User: How does this starting antibody Fv sit on its target, the HTH-type transcriptional regulator YesS from Trichococcus?

Target: MELARTFEEETKGQQLHQNQVVTEALAIIEKDYRTLSLEMLAQQLGFNKNYLGNLIKKETGDTFKQLLQRQRMLHAHHLLLYSNYSMEEISEEIGYLDTSYFFRSFKKTHGKTPGQIREEALHRDL

Starting design: VH: QVQLVQSGAEVKKPGASVKVSCKASGYTFDDYPMNWVRQAPGQGLEWMGEIDIDTGDTYYDEKFQGRVTMTRDTSISTAYMELSRLRSDDTAVYYCARMEHGVSHRDAYWGQGTTVTVSS VL: DIQMTQSPSFLSASVGDRVTITCRASQSIYSSVAWYQQKPEKAPKRLIYKASTLDSGVPSRFSGSGSGTEFTLTISSLQPEDFATYYCQQKYSMPYTFGQGTKLEIK

Co-folded model of the target and the binder:
């Protein structure tokens, strides 16, 4: 009984620590997505890169790269709706060097081209 | 530190297939797409296609659609390009290349090239 | 597909000359151009990306300019090691087409 309770307490403590690490990682990803690498994130949090990548995948269901791309696409969508930025300006702002990569990634994520999204928003008076 | 090391030269007959490998080291293989470019003797550079390493999604120039297959094995950081139904005008040097894309400045890296000779 | 047309196709110049190579896109590609140098029997080496950004380790005598449809690569003072073929490449939309190349010969 005592051994089982101690094991359970250590397991709960380990899970809380892992949850806290992932929560902090997600916050950094949301803030710094434009320039962040897994190496930089691991160094900032004080972990081995492979361990952190695996932990993120385990706890969120998504890879570090997938989470970054999601953040970029969310910000691109916001800029399409609420700014006058050109497609090249949006691509640069969210950290893509190639505009064609932005278009492909955006269409894959949102199902429509950036132009279609902006056109629809203008006609619906968002 | 980044290296792309390609498989050796190949000699093929018309109608055969060739599969060129490109082993990457010195970077996170899954983070960058891989491009394939060829160059016939005395000719310019010709982009063939790109593979997204993380998803396996491929994008081919229509000139090669139906004859080219690009794949990868992430467990050994290796990309592959297979060209089928070879013709004599497929004689070329084939390059793999990591071309710049993403959030920060990154140098472009090219493999050493693989000579494929198709002789009738 | 976006066509990239380089001029001239061949260029002969002396050490110390200023050399300009031009690339024209069949439609606007904004600044999505890279320039490559290729020496005989070697893989291409990128010199410039986004029309005007110099790659690290590339000598400062190389520069790029332009936007939209017209782009230039300039070598301000030609050196013997600059004997090569030069290619522009658009990275705006797939297929990522190259120009036909400019072969630079040193007199």

Expert: Heavy and light chain residues carry the prefixes H: and L:, target residues have none, and numbering is sequential along each chain. All structures and binding effects here are computed estimates, untested by experiment.

The acidic CDR-H2 faces basic target residues: H:E50 and H:D52 pair with R104, H:D54 with K65, and H:D57 with K108. CDR-H3 lies against T35, G95, L97 and Y101. In the light chain, L:K50 and L:K91 form salt bridges with E92 and D98, respectively, while tyrosines meet E88, T99 and S100. Each step is made on the best design so far and compared with it.

User: What do H:V103I and L:S93T do?

Expert: H:V103 rests on T35 and G95, with a backbone hydrogen bond to G95, and L:S93 grazes S100. The pair is predicted to be advantageous and is carried forward. The binder shifts, placing H:I103 against R72 and letting L:T93 hydrogen-bond to K107. Either contact could contribute.

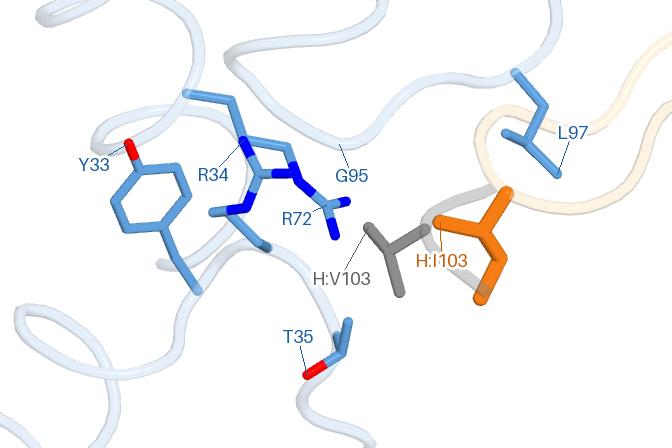
H:V103I near T35, R72 and G95, with the old side chain gray, the new one orange and target residues blue. Here and below, any dashes link polar atoms that lie close in one sampled model; only those that persist from model to model count as bonds in the text.

User: What about H:D52S, L:Y30L, L:K50V and L:T93L?

Expert: H:D52 pairs with R104 and K108, and L:Y30 lies against M87, F103 and G115. L:K50 hydrogen-bonds to the L97 backbone, and L:T93 to K107. The variant is a far poorer predicted binder and is dropped. It has no reliable placement, so the loss of several polar contacts is only a plausible cause.

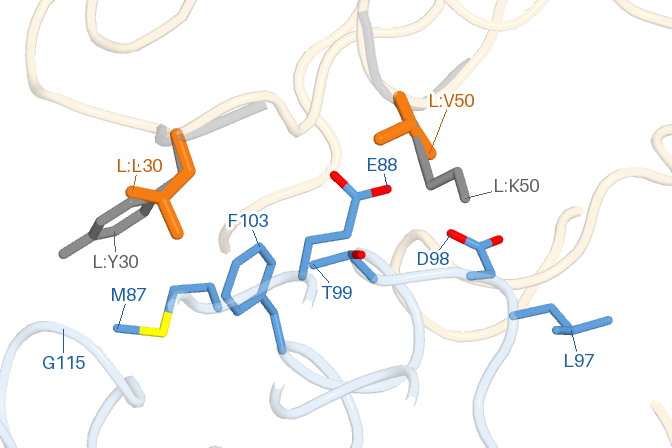
L:Y30L and L:K50V overlaid on the earlier pose, near M87, L97 and F103.

User: How do H:D54I, L:S32H and L:M94T fare?

Expert: H:D54 forms a salt bridge with K65, L:S32 bonds to S100 and touches F103, and L:M94 brushes R104. This step is predicted to be severely damaging and is discarded. The pose is uncertain, but isoleucine cannot pair with lysine, and histidine may crowd the serine's site.

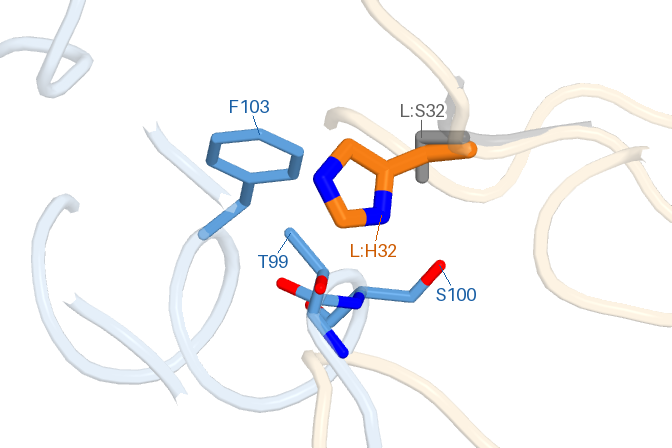
L:S32H overlaid on the earlier pose, beside T99, S100 and F103.

User: And H:E50D, H:I103Q, L:Y92W and L:T93L?

Expert: H:E50 pairs with R104, H:I103 meets R72, L:Y92 contacts F103 and T113, and L:T93 bonds to K107. The result is a much poorer predicted binder and is not kept. No dependable pose emerges. A shorter acid or a bulkier ring might fit badly, but the effects cannot be separated.

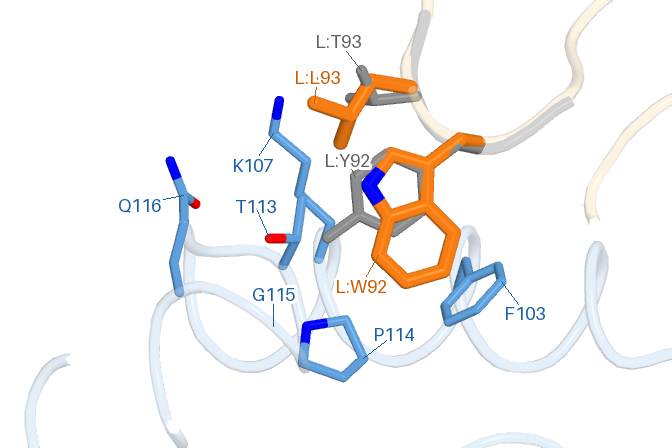
L:Y92W and L:T93L overlaid on the earlier pose, near F103, K107 and T113.

User: What happens with L:Y92S and L:Y96T?

Expert: L:Y92 leans on F103 and T113 and hydrogen-bonds to the latter, while L:Y96 only skims R104. The pair is predicted to be damaging and is set aside. In a shifted pose, L:S92 makes a backbone bond with S100, and L:T96 finds no lasting partner. The small side chains probably cannot replace the aromatic packing.

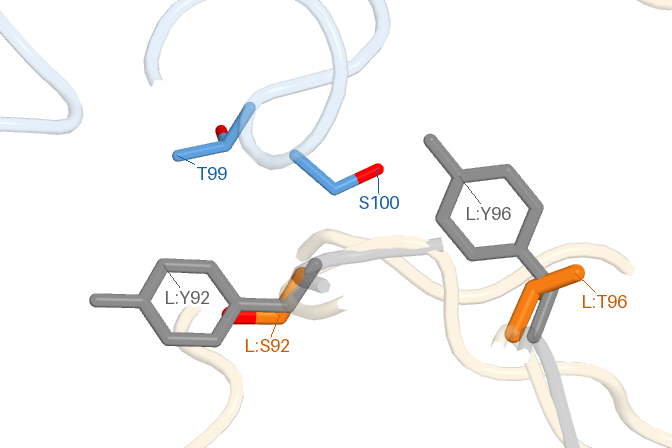
L:Y92S and L:Y96T near T99 and S100, with the old binder overlaid on the new pose.

User: What about H:D54Y, H:H105I, L:K91T and L:Y92N?

Expert: H:D54 pairs with K65, and L:Y92 contacts F103 and T113. L:K91 grazes S100 and F103, and H:H105 has no stable contact. The combination is predicted to be highly damaging and is dropped. With no trustworthy pose, the likeliest suspects are the loss of the acid and of the light chain tyrosine.

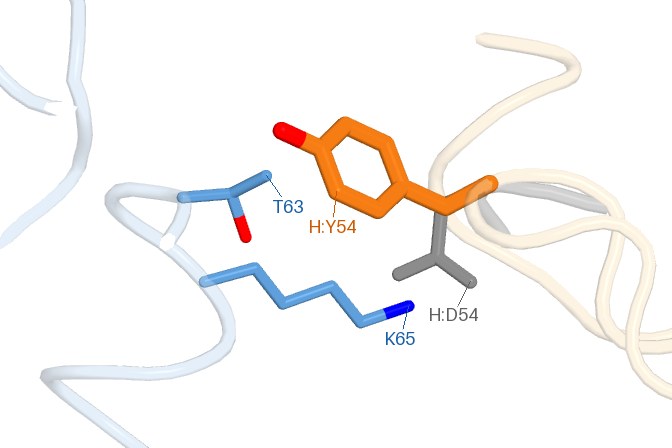
H:D54Y overlaid on the earlier pose, near T63 and K65.

User: How about H:Y59F, L:T93P and L:Y96F?

Expert: H:Y59 and L:Y96 lightly touch K108 and R104, respectively, and L:T93 bonds to K107. This is a far poorer predicted binder and is discarded. Its placement is unresolved. Proline may distort CDR-L3, though all three substitutions also remove a hydroxyl.

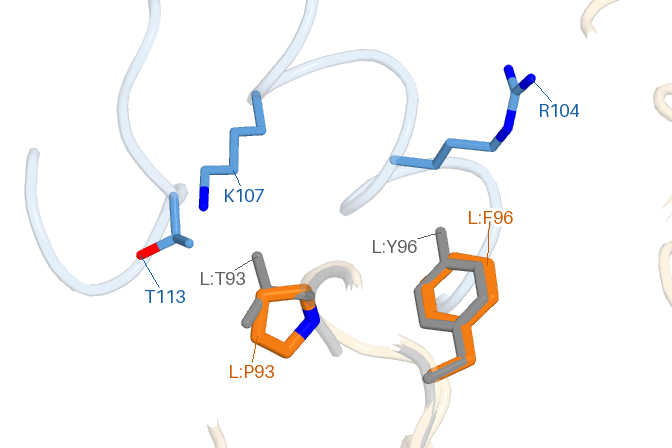
L:T93P and L:Y96F overlaid on the earlier pose, near R104, K107 and T113.

User: What comes of H:G102V, H:S104T and L:M94L?

Expert: H:G102 shares a backbone hydrogen bond with L97, H:S104 has no regular partner, and L:M94 brushes R104. Together the substitutions give a better predicted binder, and all are kept. The pose shifts, with H:V102 against R72 and Y96, H:T104 against T35 and L36, and L:L94 against R104. H:H101 now makes a backbone bond to L97. Added nonpolar packing probably helps, although no single substitution can be credited.

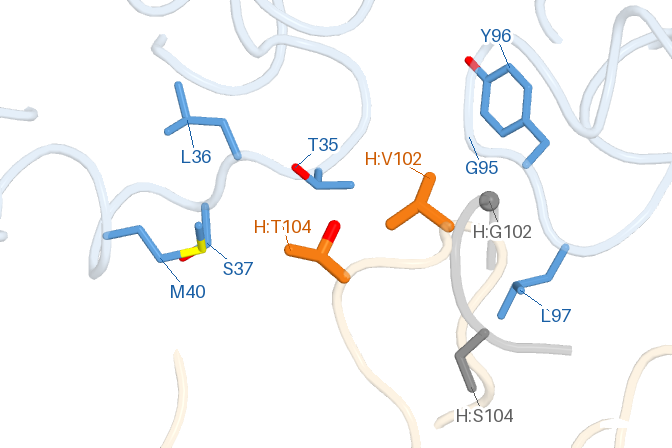
H:G102V and H:S104T near T35, L36, Y96 and L97.

User: What about H:T104S with L:K91R?

Expert: H:T104 sits against T35 and L36, and L:K91 forms a salt bridge with D98. The pair is predicted to be tolerated, with no clear gain, so it is not adopted. Serine still touches T35 and arginine still pairs with D98, which may explain the similar result.

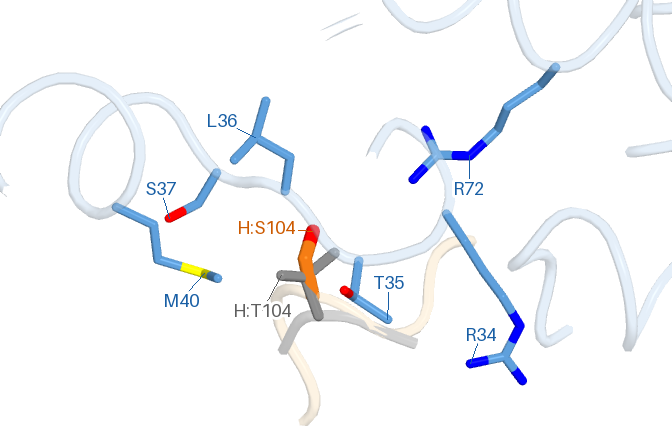
H:T104S near T35, L36 and S37.

User: And H:Y32F, H:T55D, H:E100P and L:S32Q?

Expert: All four original residues make only glancing contacts: H:Y32 with K65, H:T55 with K108, H:E100 with L97 and D98, and L:S32 with T99. The step is predicted to be advantageous and gives the new best design so far. H:D55 pairs with K108, H:P100 rests on L97, and L:Q32 hydrogen-bonds to E88 and the T99 backbone. H:F32 has no consistent contact. The gain may come from these firmer contacts, and perhaps from removing an acid near D98.

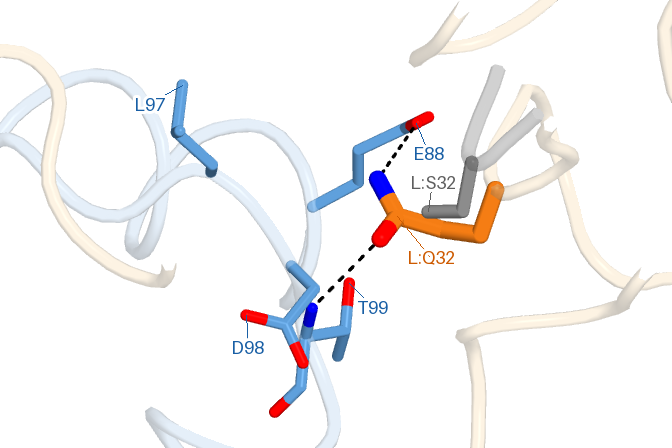
L:S32Q among E88, L97, D98 and T99.

User: What do H:E50D and H:T104N do?

Expert: H:E50 pairs with R104, and H:T104 touches T35. The variant is a poorer predicted binder and is left behind. Yet H:D50 keeps the salt bridge, and H:N104 keeps T35 while bonding to the L36 backbone, so the local contacts do not explain it. Hydrogen bonds lost elsewhere, from H:D31 to K65 and L:Y96 to D98, may matter.

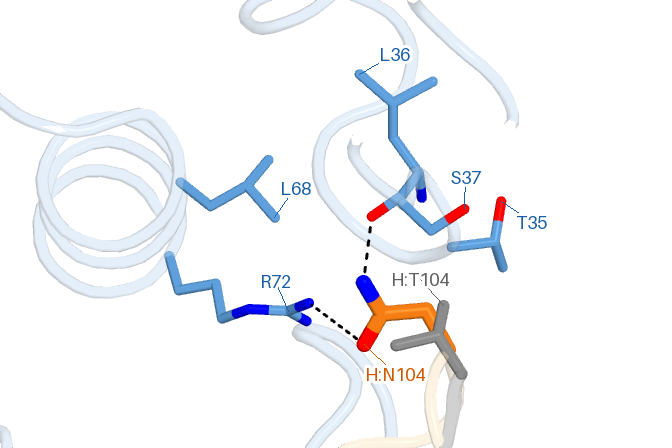
H:T104N near T35, L36 and R72.

User: What about H:T104S alone?

Expert: The threonine lies against T35. Replacing it is predicted to be tolerated, leaving things about level, and H:T104 stays. Serine preserves the contact while others rearrange, suggesting that the methyl group is dispensable.

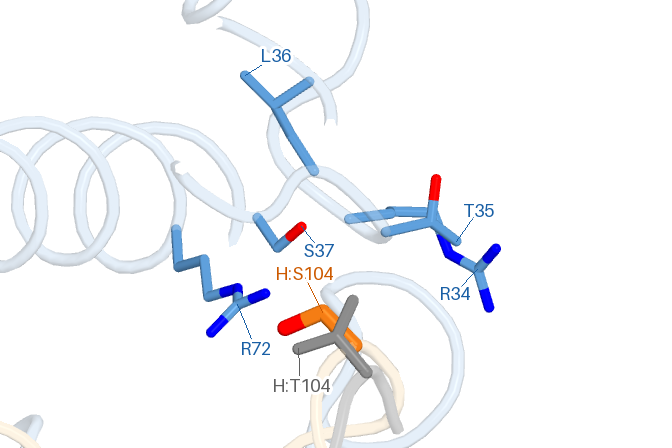
H:T104S beside R34, T35 and L36.

User: How do H:D55S and L:K50Y fare?

Expert: H:D55 pairs with K108, and L:K50 lies along L97. Changing both is predicted to be very damaging, so neither substitution is kept. H:S55 has no lasting contact, and in a shifted pose L:Y50 meets E30, Q71 and L74. Light chain hydrogen bonds to E88 also disappear. The lost charge, the new ring or both could be displacing the binder.

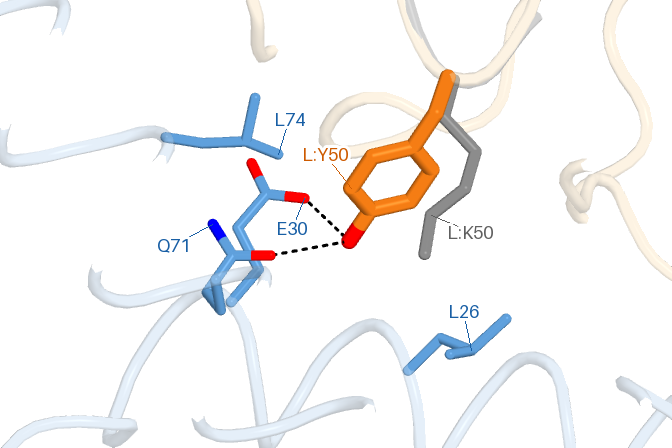
L:K50Y near E30, Q71 and L74, with the old binder overlaid on the new pose.

User: What happens with H:E50Q, H:H101F and L:Q32H?

Expert: H:E50 pairs with R104. H:H101 bonds to D98 and the L97 backbone and touches Y101, while L:Q32 bonds to E88 and T99. A much poorer predicted binder results, and it is dropped. H:Q50 holds R104 by only a hydrogen bond, and L:H32 scarcely reaches the target. H:F101 keeps the backbone bond and meets Y96 and Y101, so the other two substitutions seem likelier causes.

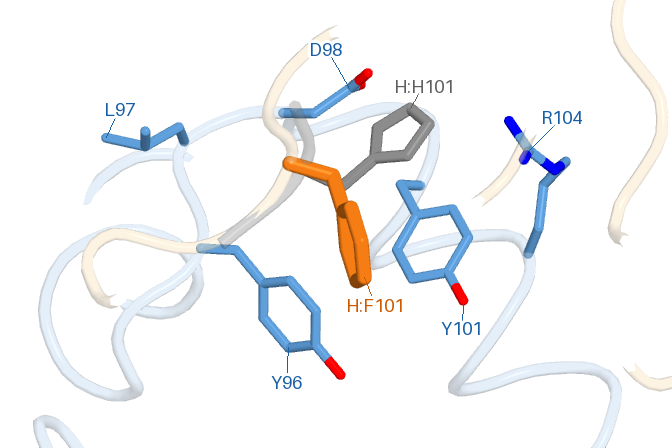
H:H101F near Y96, L97, D98 and Y101.

User: And H:H101I?

Expert: The histidine has those same contacts with L97, D98 and Y101. This substitution is predicted to be advantageous and is carried forward. H:I101 retains the L97 backbone bond and fits against D98 and Y101, while H:V102 regains R72 and H:R106 reaches L97. As the only change, it accounts for the gain. A branched aliphatic shape apparently serves better here than histidine's hydrogen bond to D98.

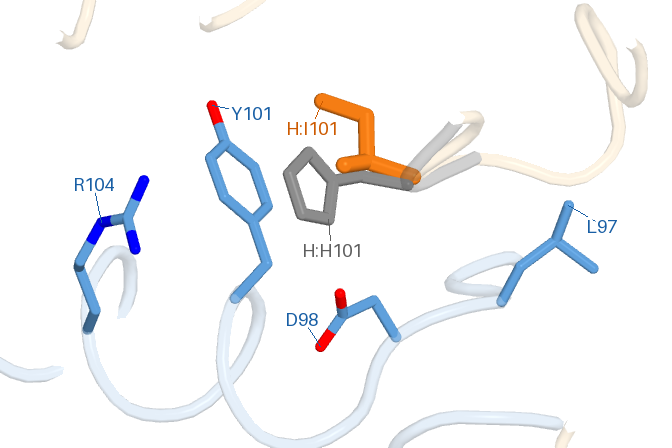
H:H101I near L97, D98 and Y101.

User: What about L:K91T and L:Y96L?

Expert: L:K91 pairs with D98 and bonds through its backbone to S100, which L:Y96 also touches. The pair is predicted to be tolerated but brings no evident benefit and is not retained. L:T91 rests against D98 and keeps backbone bonding to S100, while L:L96 only grazes S100. The salt bridge thus appears replaceable.

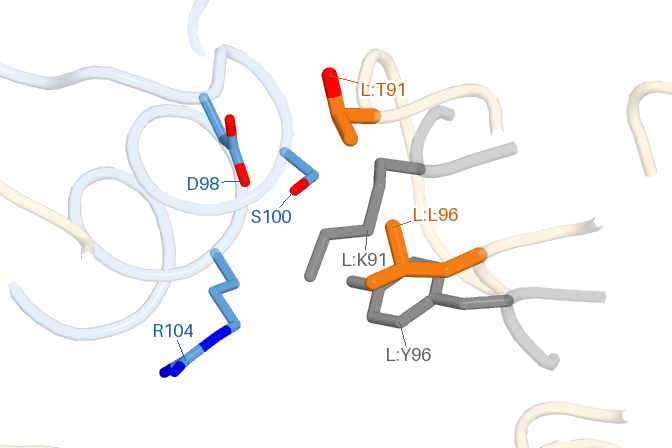
L:K91T and L:Y96L near D98, S100 and R104.

User: What do H:D30G, H:P33A, H:D52A and L:Y30V do?

Expert: H:P33 sits on Y101, and H:D52 pairs with R104 and K108. H:D30 skims K65, and L:Y30 skims E88. The set is predicted to be strongly damaging and is discarded. H:G30 gains a backbone bond to K65 and L:V30 still skims E88, but H:A33 loses contact and H:A52 merely brushes Y101. Losing both salt bridges and the proline's packing is the probable cost.

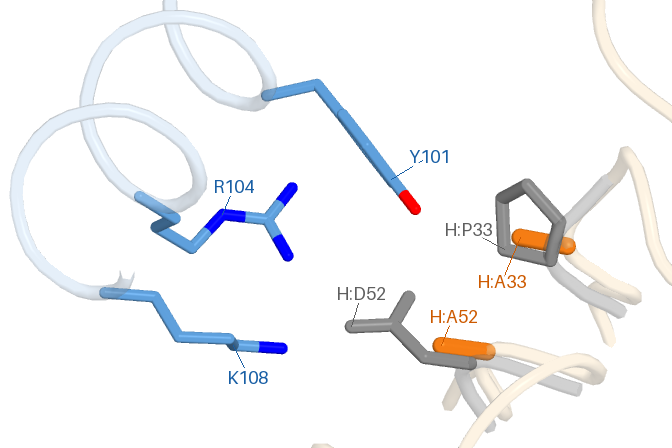
H:D52A and H:P33A near Y101, R104 and K108.

User: Which design is best overall?

Expert: The one obtained with H:H101I, a far better predicted binder than the start, with a confidently modeled interface. It also carries H:Y32F, H:T55D, H:E100P, H:G102V, H:V103I, H:S104T, L:S32Q, L:S93T and L:M94L.

Final design: VH: QVQLVQSGAEVKKPGASVKVSCKASGYTFDDFPMNWVRQAPGQGLEWMGEIDIDDGDTYYDEKFQGRVTMTRDTSISTAYMELSRLRSDDTAVYYCARMPIVITHRDAYWGQGTTVTVSS VL: DIQMTQSPSFLSASVGDRVTITCRASQSIYSQVAWYQQKPEKAPKRLIYKASTLDSGVPSRFSGSGSGTEFTLTISSLQPEDFATYYCQQKYTLPYTFGQGTKLEIK

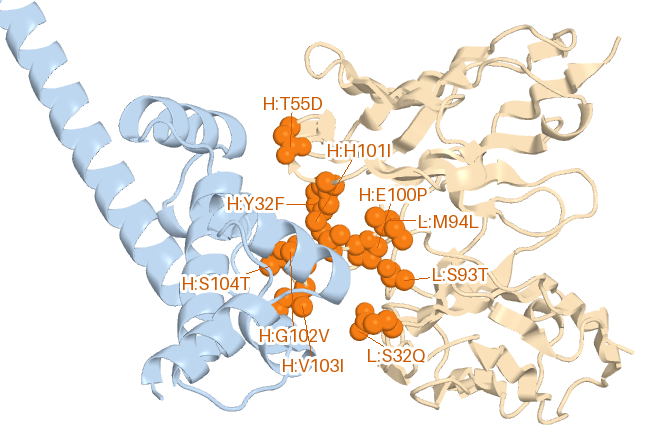
The final complex, with the target pale blue, the binder pale orange and side chains that differ from the start as orange spheres.

User: What does this target want from a binder?

Expert: The predictions favor an acidic CDR-H2, with H:E50 and H:D52 facing R104, H:D54 facing K65, and H:D52, H:D55 and H:D57 around K108. In CDR-H3 they favor branched nonpolar side chains: H:I101 against D98 and Y101, H:V102 against R72 and Y96, and H:I103 against R34, G95 and L97, with backbone bonds to G95 and L97. From the light chain they favor L:Q32 hydrogen-bonding to E88 and T99, and L:K50 lying along L97. There is some latitude at H:T104, which accepts serine, and at L:K91, where arginine and threonine appear in tolerated variants.

The predictions argue against neutralizing the CDR-H2 acids, shortening H:E50, replacing L:Y30, L:K50 or L:Y92, putting histidine in place of L:Q32, or changing L:T93 to leucine or proline. Each of these warnings comes from combined substitutions, so the individual costs remain inferred.